Design review of a minibinder against a gammaproteobacterial ester cyclase

Target, an ester cyclase from Gammaproteobacteria: MPTNEEIVREACHVIWTEGQTDKVADYYAEDFQADYPMTNWGEGLEGVRNLAKEVRIGLPDYREEIKLLLDSGDYIIVELLIHGTHTGPLGNMPPTGKAVSFRDVTILKLRNGKIIEQRGLSDHLSLFQQLGVTAIPPAS

Starting binder: SEVEELIEEFKEVLEKYGDEKDKLKRAVLYVKLKEIMTKLFIIFMFLAYENPDSPEHQKRAQELYEQMVELNEELDRKRN

Structure prediction before any mutation:
Amino acid sequence: MPTNEEIVREACHVIWTEGQTDKVADYYAEDFQADYPMTNWGEGLEGVRNLAKEVRIGLPDYREEIKLLLDSGDYIIVELLIHGTHTGPLGNMPPTGKAVSFRDVTILKLRNGKIIEQRGLSDHLSLFQQLGVTAIPPAS
Amino acid sequence: SEVEELIEEFKEVLEKYGDEKDKLKRAVLYVKLKEIMTKLFIIFMFLAYENPDSPEHQKRAQELYEQMVELNEELDRKRN
């Protein structure tokens, strides 16, 4: 039986780094819920699959590097360093061509070997700085 | 103001974070610092983009952006 730590590490690799979105159900529960203030994960497994596809549209070489993982039983705390090259649209941002790396700190809850909940905070300030946002853009 | 309260809270938690030796407690403090920074960033987005023609909002957004960059640099120094 894989540990919760092993499940989380493998999900980061298989789903998010390799983009094997057909395998989302191997790692996430059908009733999965996410709580990110500035990222819409959608609903359940379909939400995870769609988000994983969408980030790869903006960053086709998207990958996640685990910088810190702490196992606290049913909860796993992870600090990720996300890497990519911004060559596609990302949200409302047209591609900038810039290589980026930014942190995401997240807490995952597991039950019966599946991720049922993920709460997280991406480093939006660092991403803004790397995409070349040096001043507040005007309205139009 | 809410911004000043959040900045003061960030600085208080940052002091505890710098002194904390236990890995789990240190990770919890780090998550709290990121939570406060996210709240500041949301306020920044409102100021910068909700009323983009407002010179007052633009000035406040620029000031907040600079403060957030300074706080993040302080956090980076304590992580090393």

All structures and binding effects described here were predicted by computation, not measured.

1. The first variant combined K34→M in binder helix 2 with N72→S in helix 3. Neither original residue had assignable contacts, because the starting design could not be placed reliably on the target. Predicted binding was greatly improved, and the variant became the current lead. M34 lay against target strand residues V105, L121 and S122 and the adjoining D123, while binder S72 only grazed target L125. A flexible, nonpolar side chain probably suited that largely hydrophobic patch, although neither change was tested alone.

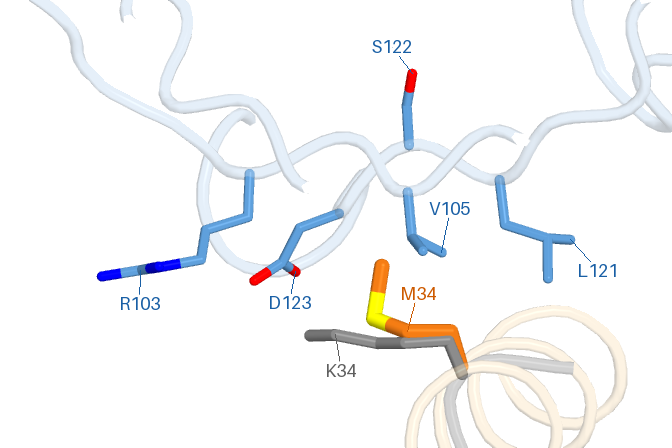
K34→M near target R103, V105, L121, S122 and D123, with the old side chain gray, the new one orange and target residues blue. The close-ups each come from a single predicted structure, whose polar contacts are dashed; the text goes by what most predictions agree on, which may be fewer bonds.

2. Y30→H and Y65→A replaced two binder tyrosines. Y30 had rested on target E79 and V105, while Y65 had touched target L125 and hydrogen-bonded to the V133 backbone. The predicted effect was strongly negative, and both changes were dropped. No dependable binding arrangement remained, plausibly because the smaller side chains gave up aromatic packing on both helices at once.

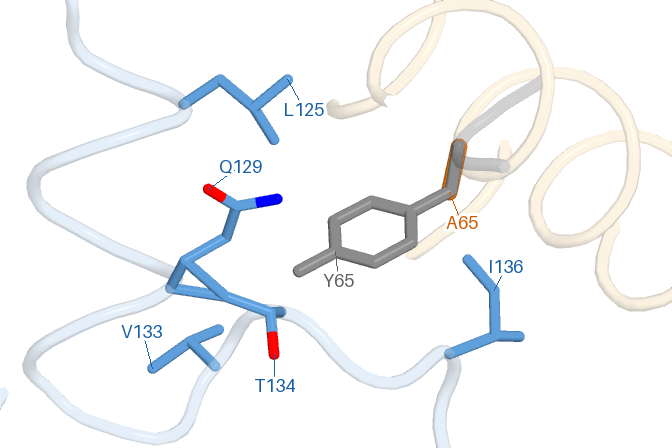
Y65→A beside target L125, Q129, V133, T134 and I136.

3. E35→N and A48→D both fell in helix 2, where E35 had only brushed target L121 and A48 had no lasting contact. The variant underperformed the current lead by a wide margin in silico. It could not be positioned with confidence, which those sparse contacts did not explain. Asparagine and aspartate are relatively poor helix formers and may have unsettled the binding helix.

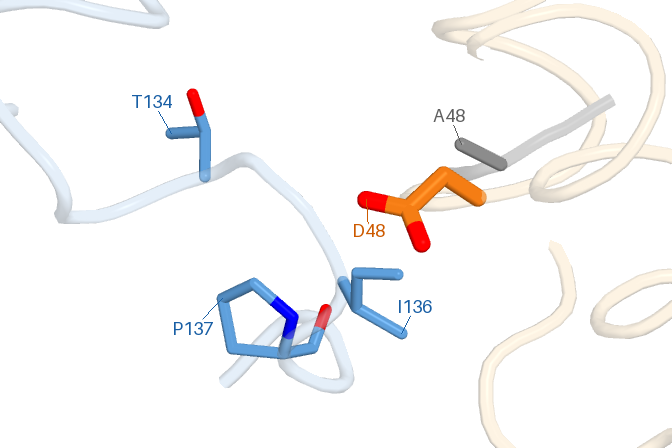
A48→D with target T134, I136 and P137.

4. I42→M altered a helix 2 residue that sat against target loop residue M38. This variant was predicted to bind more tightly and became the current lead. M42 met the same partner, so the gain may have come from an unbranched, more flexible side chain fitting the loop better.

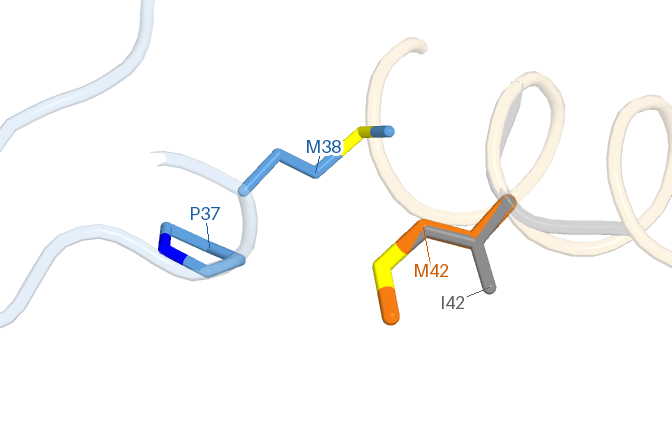
I42→M next to target P37 and M38.

5. Y49→F in helix 2 was paired with E70→V in helix 3. Y49 had leaned on target P137, and E70 had no persistent partner. The pair was predicted to be advantageous and was carried forward. F49 now met target helix residue F128, V70 stayed out of contact, and binder Y65 gained a hydrogen bond to target Q129. Losing the hydroxyl may have favored ring-to-ring packing, though an indirect contribution from V70 could not be excluded.

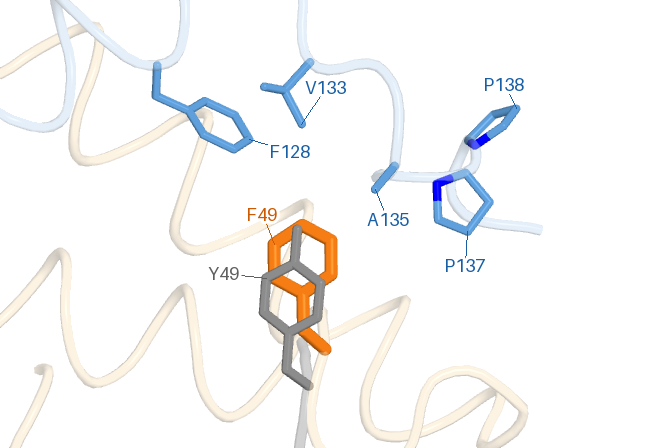
Y49→F among target F128, V133, A135, P137 and P138.

6. V31→T changed a helix 2 residue seated on target strand residues V105 and I107. Predicted binding was reduced, so valine stayed. T31 only skimmed those residues and L121, binder A27 left target I77, and the hydrogen bond from binder Y65 to target Q129 disappeared. Threonine resembles valine in shape, suggesting that its hydroxyl was a poor match for this nonpolar surface.

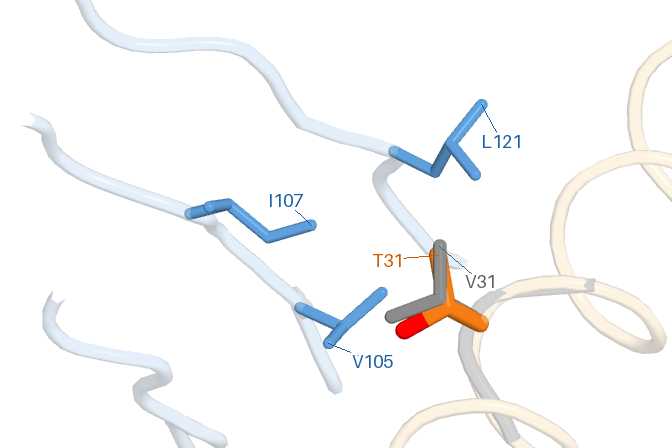
V31→T facing target V105, I107 and L121.

7. M34→V and F49→R revisited two helix 2 positions. M34 had covered target V105 and L121 through D123, and F49 had touched target F128. The combination was predicted to be severely damaging and was discarded. The model no longer settled on a credible complex. Valine may have lacked methionine's reach, and arginine put a charge where an aromatic ring had packed; either could have been responsible.

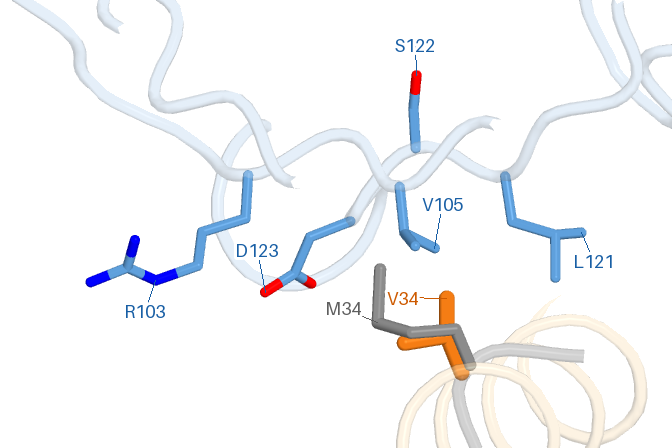
M34→V near target R103, V105, L121, S122 and D123.

8. K78→L replaced a lysine near the end of helix 3 that had no stable contact with the target. Predicted binding was essentially unchanged, and the current lead was retained. Leucine found no partner either, so its added hydrophobic surface presumably had nothing to act on.

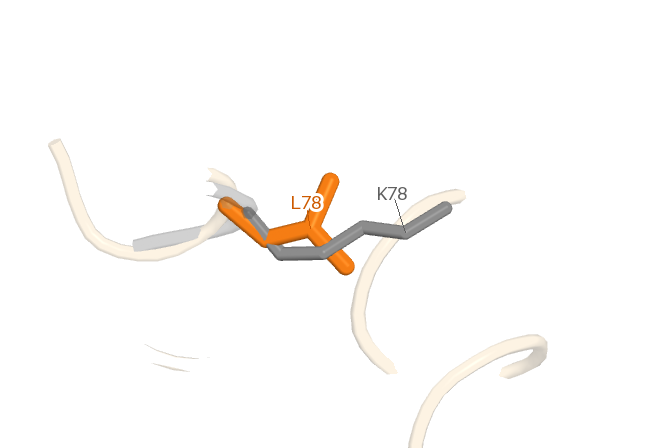
K78→L, with no target residue near enough to be drawn.

9. V31→T was next combined with R79→Q. V31 had rested on target V105 and I107, while binder R79 had lain against the similarly charged target R103. The variant was predicted to bind much more weakly and was set aside. T31 made only glancing contact with target V105 and L121, as did Q79 with target E79 and R103. Binder A27 again lost target I77, and Y65 its hydrogen bond. The drop exceeded that for V31→T alone, suggesting that arginine's packing was useful despite the charge repulsion.

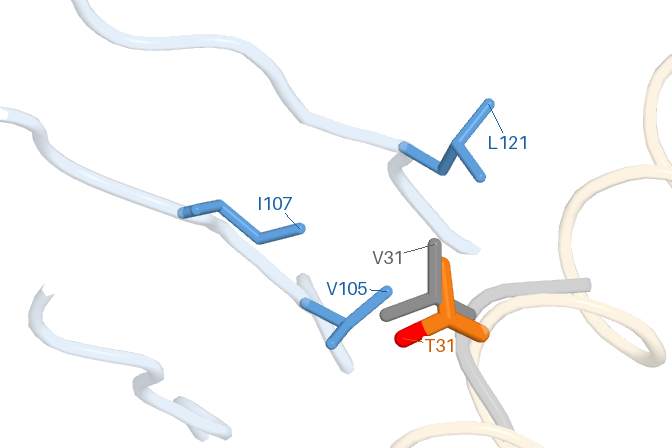
V31→T alongside target V105, I107 and L121.

10. L24→P and M42→K were both in helix 2. L24 had lightly touched target L70, S72 and I77, and M42 had sat on target M38. The predicted effect was negative, and neither was kept. P24 grazed only L70, K42 still met M38, and binder K23, A27 and V31 lost their respective contacts with target L70, I77 and I107. Proline may have distorted the early part of the helix, while lysine brought a charge to a nonpolar partner.

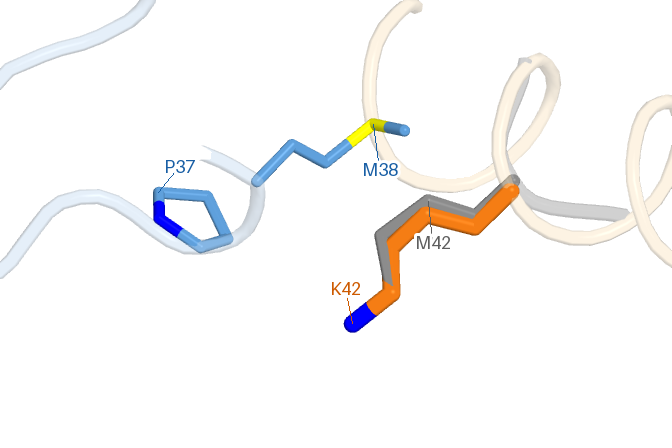
M42→K beside target P37 and M38.

11. L24→F came with Q62→R in helix 3. L24 had sat at the fringe of target L70, S72 and I77, and Q62 against target I136. The changes were predicted to be tolerated, with no clear gain, and were not adopted. F24 packed more fully on those strand residues and on D71, while R62 kept I136. The added contact may have been too peripheral to matter, or the two changes may have offset each other.

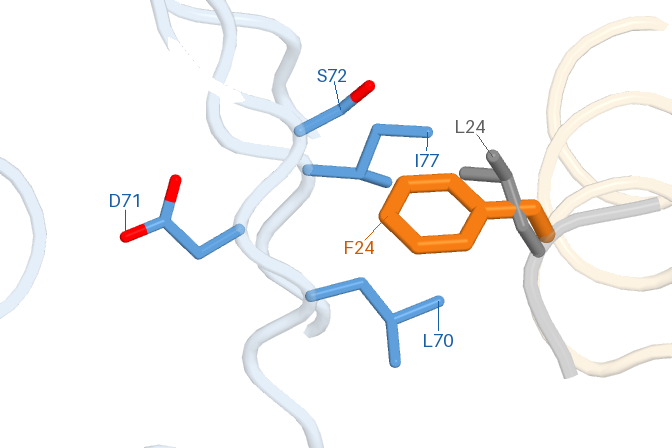
L24→F with target L70, D71, S72 and I77.

12. F41→W and Y65→L altered two aromatics facing the target helix. F41 had contacted target M38, H124, L125 and F128; Y65 had contacted target L125, F128, I136 and its hydrogen-bond partner Q129. Predicted binding was sharply reduced, leaving the current lead in place. No trustworthy placement emerged. Tryptophan may have crowded a snug site, and leucine could supply neither tyrosine's ring nor its hydroxyl.

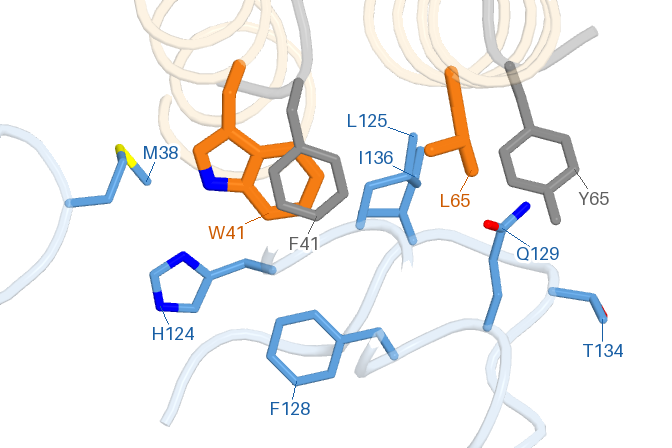
F41→W and Y65→L among target M38, H124, L125, F128, Q129 and I136.

13. Y30→L was joined by M34→K, which restored the starting lysine. Y30 had lain on target E79 and V105, and M34 on target V105 and L121 through D123. In silico, the variant greatly underperformed the current lead. L30 scarcely reached E79, while K34 kept V105 and L121 and formed a salt bridge with D123. Binder R79 gained another with target E79, but binder V31 and Q62 lost target V105 and I136, respectively. The new charge pairs apparently could not make up for the lost packing.

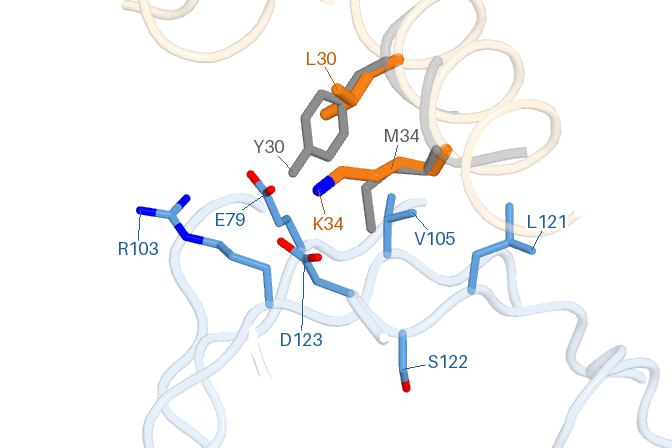
M34→K and Y30→L near target E79, R103, V105, L121, S122 and D123.

14. R60→Q removed a charge from a helix 3 position with no consistent target partner. The predicted effect was neutral, and arginine was kept. Glutamine also stayed clear of the target, which probably explained the indifference.

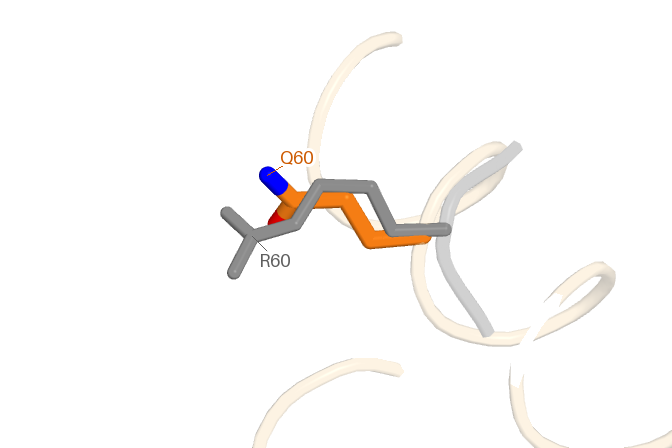
R60→Q, with no target residue within drawing distance.

15. Q58→V and R79→E lay toward opposite ends of helix 3. Q58 had brushed target I136 and P137, and R79 had pressed against target R103. This pair was predicted to be highly damaging and was not retained. V58 grazed only I136. Binder E79 formed a salt bridge with target R103, to which binder Y30 also gained a hydrogen bond. However, binder A27, Y30 and M34 lost their respective packing on target I77, E79 and S122. Attraction to R103 may have pulled the binder out of register, though the effect of V58 was not separated.

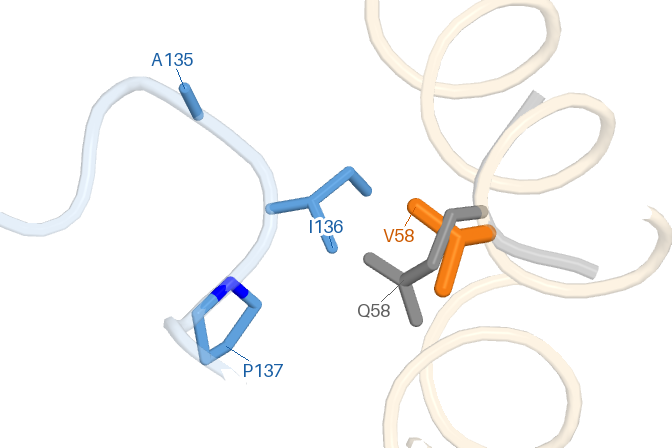
Q58→V next to target A135, I136 and P137.

16. F44→W in helix 2 accompanied Y65→F. Both old residues had touched target F128 and I136, and Y65 had also met L125 and hydrogen-bonded to Q129. The variant was predicted to bind more weakly, so the current lead stood. W44 kept its partners, but F65 lacked the hydrogen bond and lay only on target L125 and T134. Binder F49 lost target F128, and binder Q62 lost target I136. The missing hydroxyl, the bulkier tryptophan or both may have rearranged this aromatic cluster.

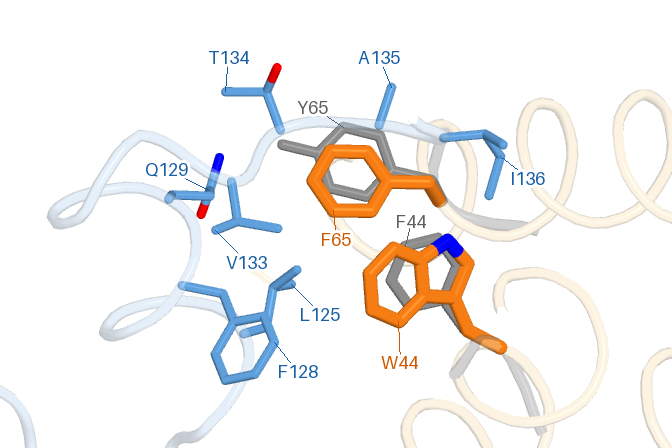
Y65→F and F44→W among target L125, F128, Q129, T134 and I136.

17. V31→N replaced the valine resting on target V105 and I107. The variant underperformed in silico and was dropped. N31 only skimmed target V105 and L121, binder K23 and A27 left target L70 and I77, and binder Y65 lost its hydrogen bond. As with threonine, a polar group seemed to fit this hydrophobic patch poorly and to loosen contacts well beyond it.

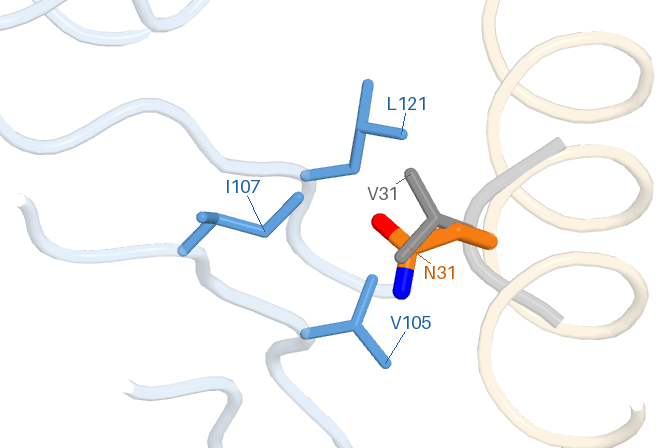
V31→N facing target V105, I107 and L121.

The best design overall was variant 5, which carried K34→M, I42→M, Y49→F, E70→V and N72→S. It had a confidently modelled interface and was predicted to bind far more tightly than the starting design.

Final binder: SEVEELIEEFKEVLEKYGDEKDKLKRAVLYVKLMEIMTKLFMIFMFLAFENPDSPEHQKRAQELYEQMVVLSEELDRKRN

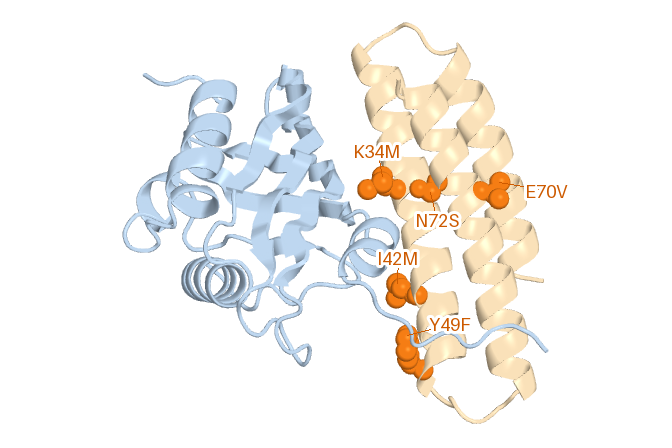
The final complex, with the target pale blue, the binder pale orange and side chains that differ from the start as orange spheres.

Against this target, the predictions favored a largely nonpolar face on binder helix 2. Over the target strands, that meant an aromatic Y30 on E79 and V105, a hydrophobic V31 on V105 and I107, and a long, uncharged M34 spanning V105 and L121 through D123. Binder K23 and A27 extended this face to target L70 and I77, while binder T38 and a flexible M42 met the loop at target M38.

Around target L125, F128 and I136, the favored arrangement was an aromatic cluster of binder F41, F44, F49 and Y65, flanked by Q62 and M68, with the tyrosine hydrogen-bonding to target Q129. Among the interface positions, only 31 and 42 were changed alone, so the other preferences were less certain.

The predictions argued against polar residues at binder position 31 and, in paired changes, against replacing Y30, M34, Y65 or R79, enlarging F41 or F44 to tryptophan, charging positions 42 or 49, or putting poor helix formers in helix 2. Variants that gained salt bridges while losing packing fared much worse in silico, and changes at the noncontacting positions 60 and 78 offered no predicted benefit.